Side-chain changes in a nanobody against the sigma-G inhibitor Gin

The target was Gin, the sigma-G inhibitor from Thermoanaerobacteraceae.

Target sequence: MVLHMESIATKRKCFICEQQSEDGIEVLGKFLCTNCQQKLINLSPFDEGYDFYRQKMIDIWEGYMRDIKYENRI

Starting nanobody: QVQLVESGGGLVQAGGSLRLSCVVSGSISNIFLMGWYRQAPGKQRELVAAITIFGKISYVDSVKGRFTISKDNAKKTVYLQMNSLKPEDTADYFCNLEYYGSGYSEVWGQGTQVTVSS

The two are predicted to dock like this:
């Protein structure tokens, strides 16, 4: 029996664009697709849309810190 | 508590150079943006140069090729090298950090004045 990457690939929703993708990484427990990863790497505070990406990063950091705090209490 | 202290401002003739320093004190975890802003009398504060969380460096068009932002993590210092200064660069220059501690935070220095005479 041969396992195919196609048959076990899992699509996940990107925390920035909310699109399903197989290609990406995990950041603080959230999925980040490759396209949005490239946008973040190249993001400038002078770009239109900077505040949107900044707020998305703030949101997952706050969620992550809340999750760590809850786990440490239990 | 995070504090920023700018230095290196002064009076310089057009065509001259200055190097601004911003020393970061206190405990910080994750920096989203390190930036230099400026404010001329009667004008809104404007972003001049920034280093974002993933290391991308950006400049306002009016200073491209003349100003260089850099950092020294060991000294916890952000620099702005300003070359080919023009009278239009005259302003109070402020260092700014956006970072995540117990929550999202933004901190400003007190500013350092740069005056460029013609």
């Amino acid at each position: 029996m041969v396992l195919h990457m196609e048959s076990i690939a899992t699509k996940r929703k990107c925390f920035i664009c909310e699109q399903q993708s197989e290609d990406g990484i995990e950041v603080l427990g959230k999925f980040l697709c490759t396209n949005c990863q490239q946008k973040l790497i190249n993001l400038s505070p002078f770009d239109e849309g900077y505040d949107f990406y900044r707020q998305k990063m703030i949101d997952i950091w706050e969620g992550y810190m809340r999750d760590i705090k809850y786990e440490n209490r239990i | 508590q995070v504090q920023l202290v700018e230095s290196g401002g002064g009076l310089v003739q057009a065509g001259g150079s200055l190097r601004l320093s911003c020393v970061v004190s206190g405990s910080i975890s994750n920096i989203f943006l390190m930036g230099w802003y400026r404010q001329a009398p009667g004008k809104q504060r404007e972003l001049v140069a920034a280093i974002t969380i993933f290391g991308k460096i950006s400049y306002v068009d009016s200073v491209k090729g003349r100003f260089t932002i850099s950092k020294d993590n060991a000294k916890k210092t952000v620099y702005l090298q300003m070359n080919s200064l023009k009278p239009e660069d005259t302003a109070d220059y402020f260092c700014n950090l956006e970072y995540y501690g117990s929550g999202y935070s933004e901190v400003w220095g007190q500013g350092t004045q740069v005056t460029v005479s013609s």

Every structure and outcome here was a prediction drawn from a modeled interface, not a measurement.

Round 1. The nanobody, numbered sequentially along its chain, changed from K to S at position 56 in CDR2 and Y to D at position 104 in CDR3. K56 had rested against target N42 and L43, while Y104 had touched target I58 and hydrogen-bonded to R54. The variant scored below the starting design, which remained the current lead. S56 bonded to the backbone of target L43, but D104 had no lasting contact. New hydrogen bonds, here and elsewhere, apparently could not replace the lost packing.

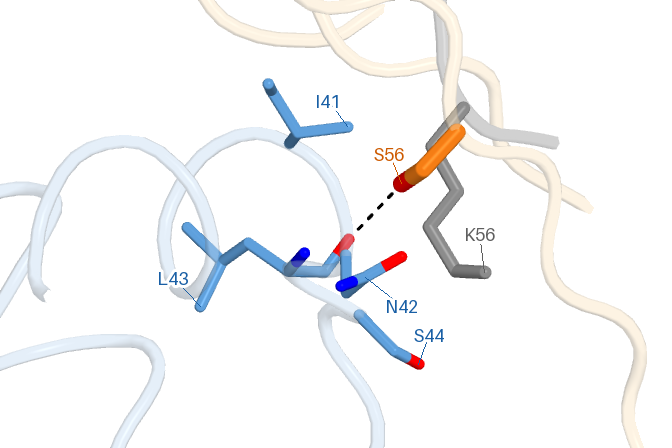
K to S at position 56, with the old side chain gray, the new one orange, and target I41, N42, L43 and S44 blue. Here and below, any dashes link polar atoms that lie close in one sampled model; some don't hold up in repeat predictions, and the text doesn't count them.

Round 2. In CDR1, F to T at position 32 replaced a ring that lay against target M57, I58 and W61. Predicted binding was weaker, and the change was dropped. T32 found no steady partner, probably because threonine was too short to reach this hydrophobic helical surface.

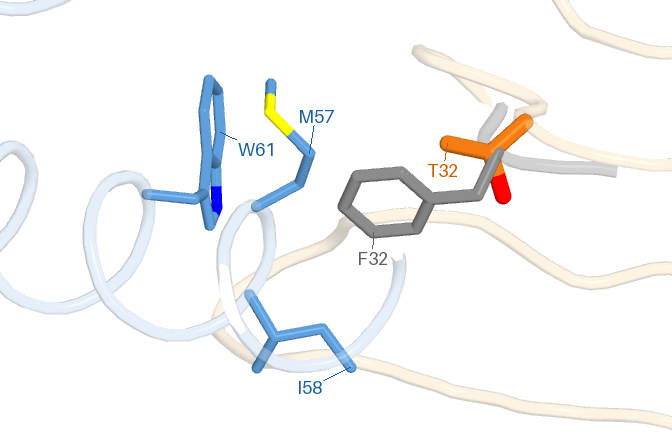
F to T at position 32, beside target M57, I58 and W61.

Round 3. Two residues touching target P45 changed together, L to Q at position 33 in CDR1 and T to S at position 52 in CDR2. The pair was predicted to destabilize the complex and was set aside. Q33 still met P45 and added a hydrogen bond to target Y50, while S52 only grazed target L43. More polar surroundings may have suited the nonpolar proline less well.

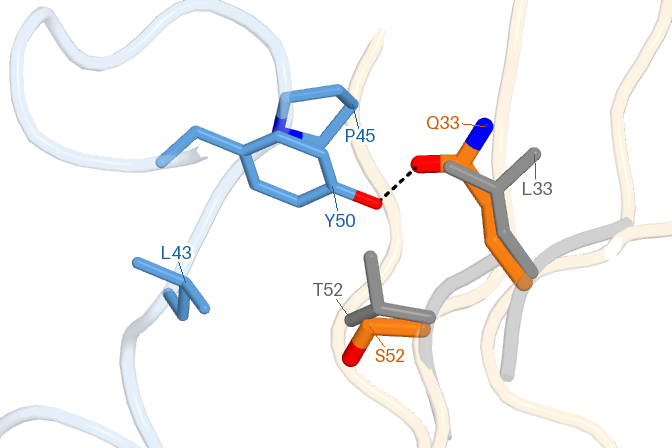
T to S at position 52 and L to Q at position 33, with target L43, P45 and Y50.

Round 4. CDR3 changed from Y to F at both positions 100 and 104. Y100 had contacted target W61, E62 and M65, and Y104 had contacted R54 and I58. This design scored above the current lead and replaced it. F100 now lay against target M57, I58 and W61, and the backbone of binder G101 hydrogen-bonded to W61. F104 kept its packing but lost the hydrogen bond to R54. Removing the hydroxyls plausibly let the rings settle onto nonpolar surface, though neither change was tested alone.

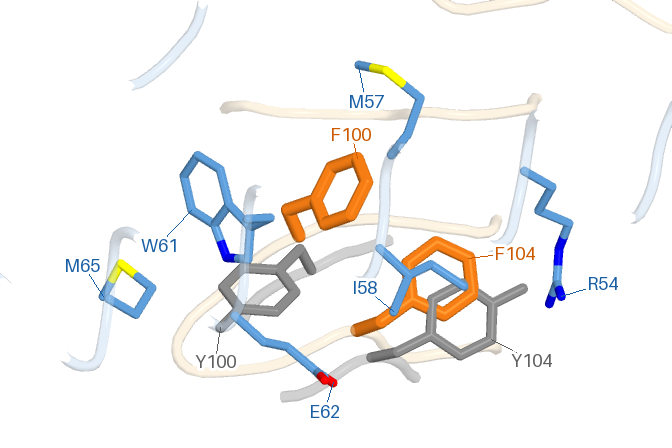
Y to F at positions 100 and 104, with target R54, M57, I58, W61, E62 and M65.

Round 5. CDR2 received K to S at position 56 and Y to K at position 59. K56 had leaned on target N42, and Y59 had only brushed target F46. Predicted binding weakened, so the current lead stayed. S56 again bonded to the backbone of target L43, K59 remained peripheral, and binder F54 traded target I41 for M57. The hydrogen bond may not have repaid the packing lost around I41 and N42.

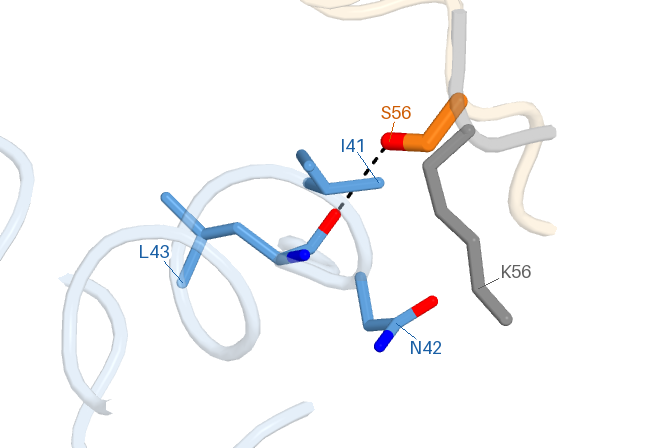
K to S at position 56, near target I41, N42 and L43.

Round 6. F to W at position 32 enlarged a ring that, in the current lead, touched target Y50, R54 and M57. The change was predicted to stabilize the complex and was carried forward. W32 pressed against target L43, R54 and M57 and hydrogen-bonded to Y50. The indole probably helped by covering more surface while offering a hydrogen-bond donor that phenylalanine lacks.

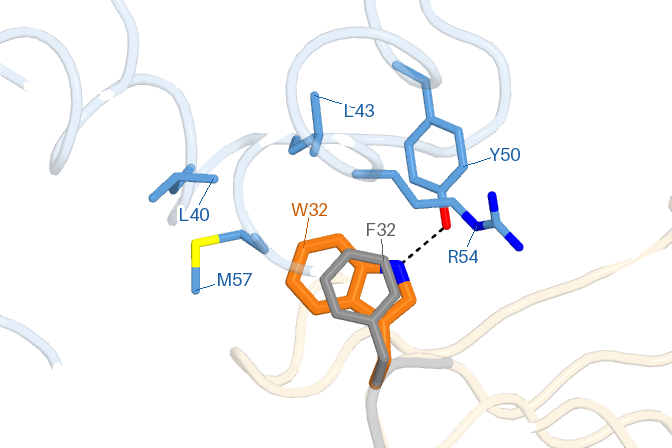
F to W at position 32, among target L40, L43, Y50, R54 and M57.

Round 7. Y to I at position 59 came with F to V at position 104. Y59 had skimmed target F46, while F104 had covered target R54 and I58. The variant scored below the current lead and was discarded. Both new residues kept the old partners, though binder A50 lost target P45. The contacts gave no clear explanation, but valine may have buried less surface than the ring.

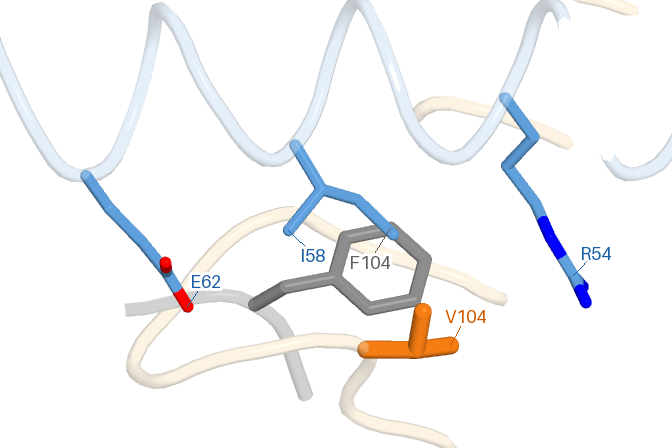
F to V at position 104, with target R54, I58 and E62.

Round 8. The CDR2 changes were F to D at position 54 and Y to W at position 59. F54 had sat on target L40 and I41, with Y59 at the edge of target F46. Predicted binding was far weaker, and the current lead stood. The variant could not be placed reliably on the target, so its contacts were unknown. A charge facing two hydrophobic residues was a plausible cause, although the bulky tryptophan could have contributed.

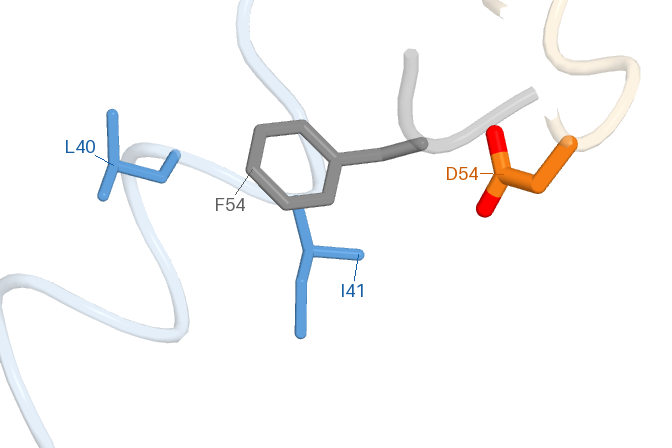
F to D at position 54, with the variant laid onto the earlier design's pose beside target L40 and I41.

Round 9. I to M at position 53 in CDR2 and S to E at position 105 in CDR3 altered residues with no lasting target contact. The design scored above the current lead and took its place. Neither new side chain engaged the target steadily, although binder W32 gained packing against target Y50. The benefit may have been indirect, and the contacts did not reveal which change supplied it.

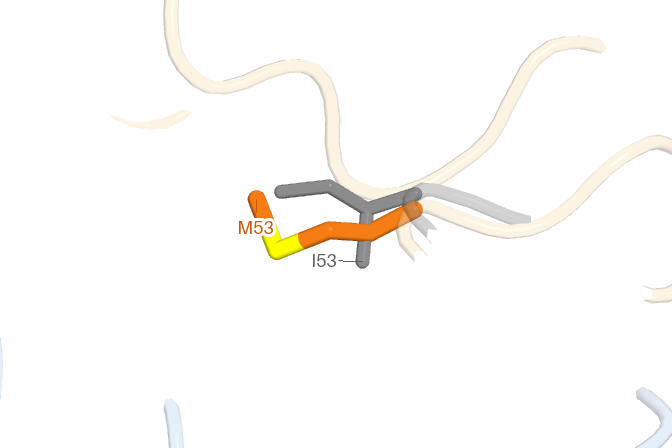
I to M at position 53, with no target residue close enough to draw.

Round 10. A to I at position 50 in CDR2 was paired with F to T at position 104. A50 had touched target P45, and F104 had lain across target R54 and I58. The pair was predicted to destabilize the complex greatly and was not kept. I50 still met P45, but T104 scarcely reached its partners. Losing the ring probably mattered, and crowding at position 50 may have added to the cost.

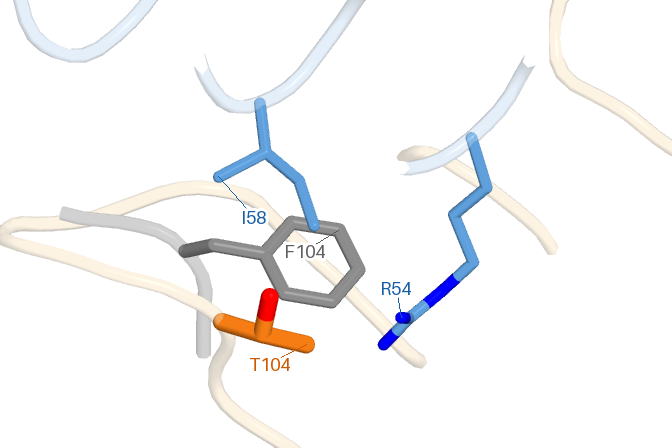
F to T at position 104, beside target R54 and I58.

Round 11. Next came S to N at position 58 in CDR2 and F to S at position 104. Binder S58 had hydrogen-bonded to target S44 and touched F46, while F104 had covered target R54 and I58. The variant scored far below the current lead and was dropped. N58 kept the bond and spread along target S44, P45 and F46. However, S104 made only glancing contact and binder G101 lost its bond to target W61, losses that apparently outweighed any gain.

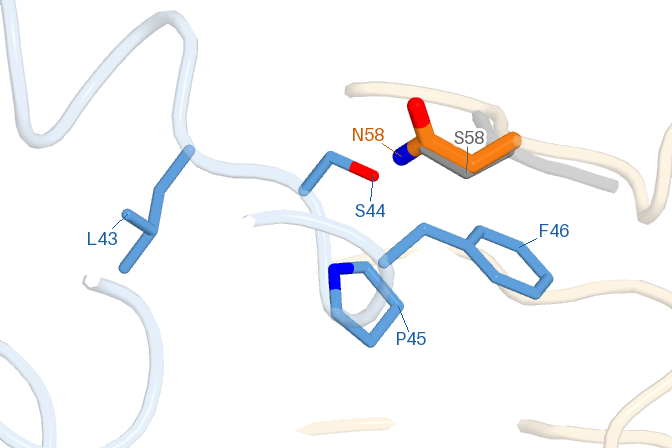
S to N at position 58, along target L43, S44, P45 and F46.

Round 12. G to M at position 103 added a side chain where CDR3 had just grazed target W61. Predicted binding was essentially unchanged, and the current lead kept its glycine. M103 made no steady contact, which suggested that hydrophobic bulk offered little without a surface to meet.

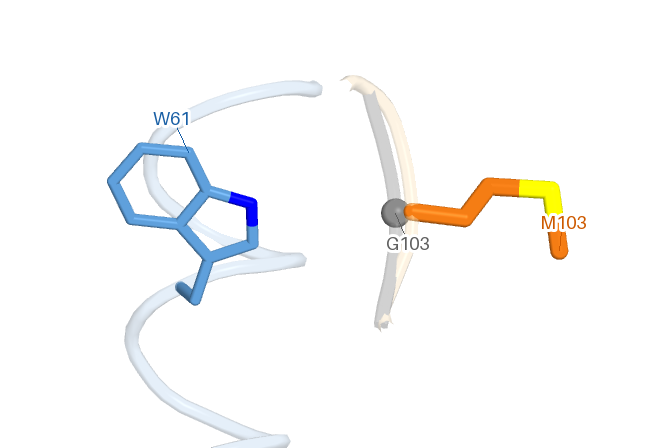
G to M at position 103, near target W61.

Round 13. K to Y at position 56 accompanied G to F at position 101. K56 had touched target N42, and G101 had bonded through its backbone to target W61. The design scored about level with the current lead and was not adopted. Y56 reached target N42 and S44, and F101 preserved the hydrogen bond, presumably because a backbone bond needs no particular side chain.

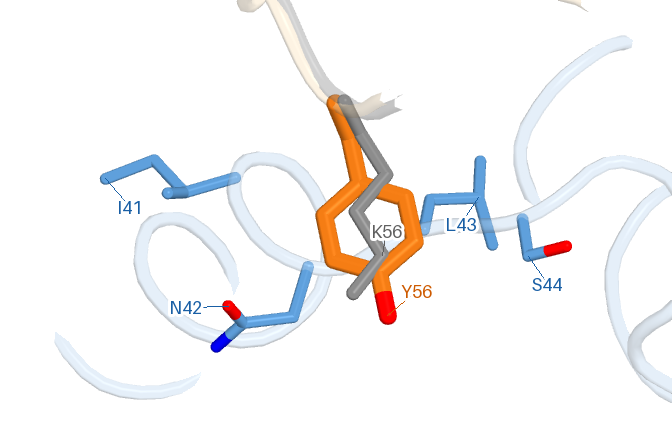
K to Y at position 56, with target I41, N42, L43 and S44.

Round 14. CDR3 took F to I at position 100 and S to N at position 102. F100 had spanned target M57, I58 and W61, while S102 had brushed W61 and M65. Predicted binding fell, and neither change was kept. I100 held only W61, N102 skimmed M65, and binder G101 lost its hydrogen bond. The smaller, branched isoleucine probably could not cover the patch as the ring had.

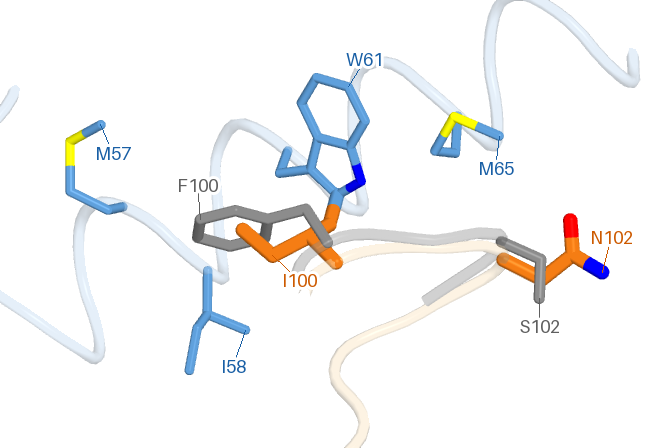
F to I at position 100 and S to N at position 102, with target M57, I58, W61 and M65.

Round 15. F to S at position 104 was made alone, removing the ring from target R54 and I58. It scored below the current lead, which was retained. S104 hardly reached either residue, supporting the idea that the ring's packing mattered in itself. The drop was smaller than in round 11, so asparagine at binder position 58 had probably added a cost there despite its extra contacts.

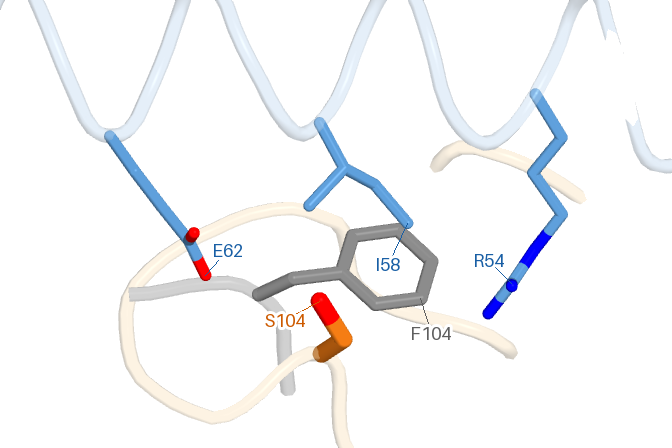
F to S at position 104, near target R54, I58 and E62.

Round 16. Y to Q at position 59 was combined with S to K at position 102. Y59 had lightly touched target F46, as S102 had target W61 and M65. Predicted binding stayed about the same, leaving the current lead in place. Both replacements made the same faint contacts, suggesting tolerant positions at the rim of the interface.

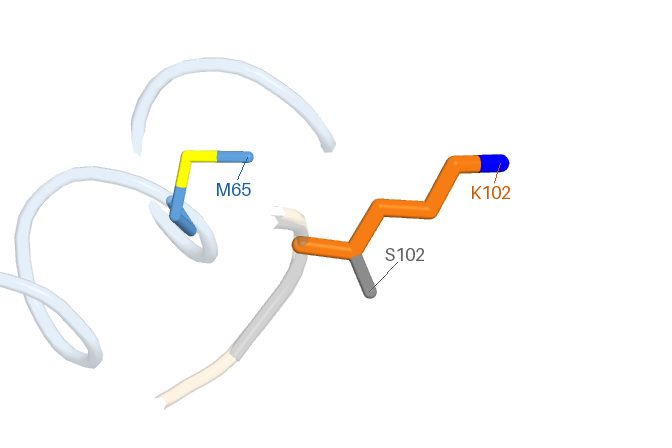
S to K at position 102, beside target M65.

Round 17. This round joined T to H at position 52 with F to V at position 104. T52 had grazed target L43 and P45, and F104 had rested on target R54 and I58. Predicted binding was much weaker, and the pair was discarded. H52 settled against L43, while V104 held only I58. Lost contact with R54 was a likely cost, and histidine may also have fitted poorly.

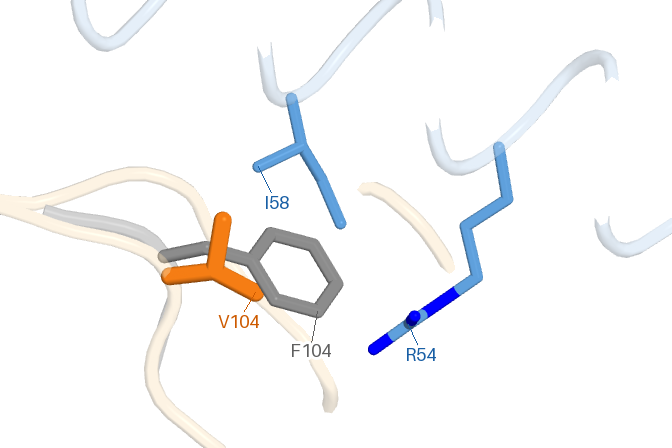
F to V at position 104, with target R54 and I58.

Round 18. On its own, T to S at position 52 trimmed a residue at the fringe of target L43 and P45. The variant scored about even with the current lead, so threonine stayed. S52 brushed only L43, and binder W32 lost its packing against target Y50 at no evident cost. This hinted that glutamine at position 33 had been the liability in round 3, although the background differed.

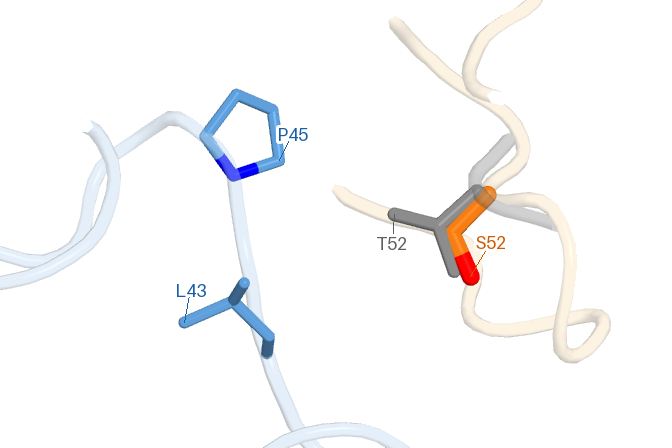
T to S at position 52, near target L43 and P45.

Round 19. T to V at position 52 came with F to R at position 104. T52 had skimmed target L43 and P45, while F104 had covered target R54 and I58. The changes were predicted to destabilize the complex and were left out. V52 met P45, and binder F54 lost target I41. R104 kept both partners but placed its positive charge near R54, so repulsion was a likely contributor.

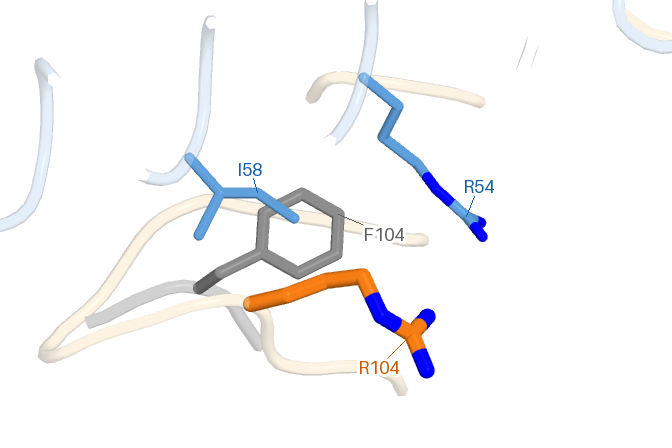
F to R at position 104, beside target R54 and I58.

The best design came from round 9 and scored far above the start, with a confidently modeled interface. It carried F to W at position 32, I to M at position 53, Y to F at positions 100 and 104, and S to E at position 105.

Final nanobody: QVQLVESGGGLVQAGGSLRLSCVVSGSISNIWLMGWYRQAPGKQRELVAAITMFGKISYVDSVKGRFTISKDNAKKTVYLQMNSLKPEDTADYFCNLEYFGSGFEEVWGQGTQVTVSS

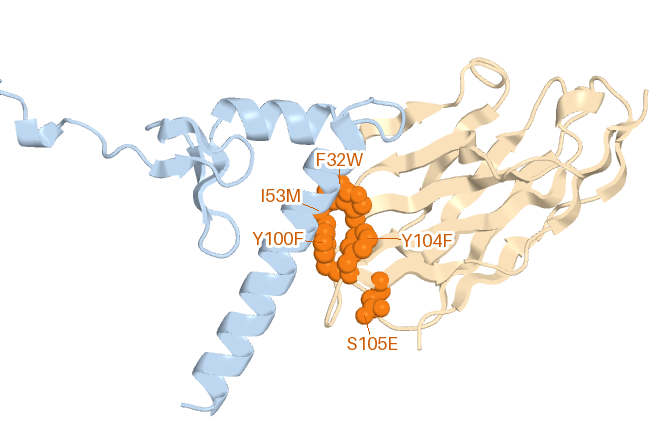
The final complex, with the target pale blue, the binder pale orange, and side chains that differ from the start as orange spheres.

Against Gin, the predictions favored aromatic side chains on the target's helical surfaces. Binder position 32 did best with tryptophan, which reached target L43, R54 and M57 and hydrogen-bonded to Y50. Phenylalanine suited position 100 against target M57, I58 and W61, position 104 against R54 and I58, and position 54 against L40 and I41. Binder L33, L47, A50 and V60 gave the target's P45 and F46 loop a nonpolar seat. Polar links ran from binder S58 to target S44, from the binder's G101 backbone to target W61, and, as a salt bridge, from binder E98 to target R54.

The predictions disfavored small polar residues at positions 32 and 104. With less certainty, since these changes came in pairs, they also argued against isoleucine at 100, glutamine at 33, serine at 56, a negative charge at 54 and a positive charge beside target R54. Overall, they favored keeping broad hydrophobic packing over trading it for another hydrogen bond.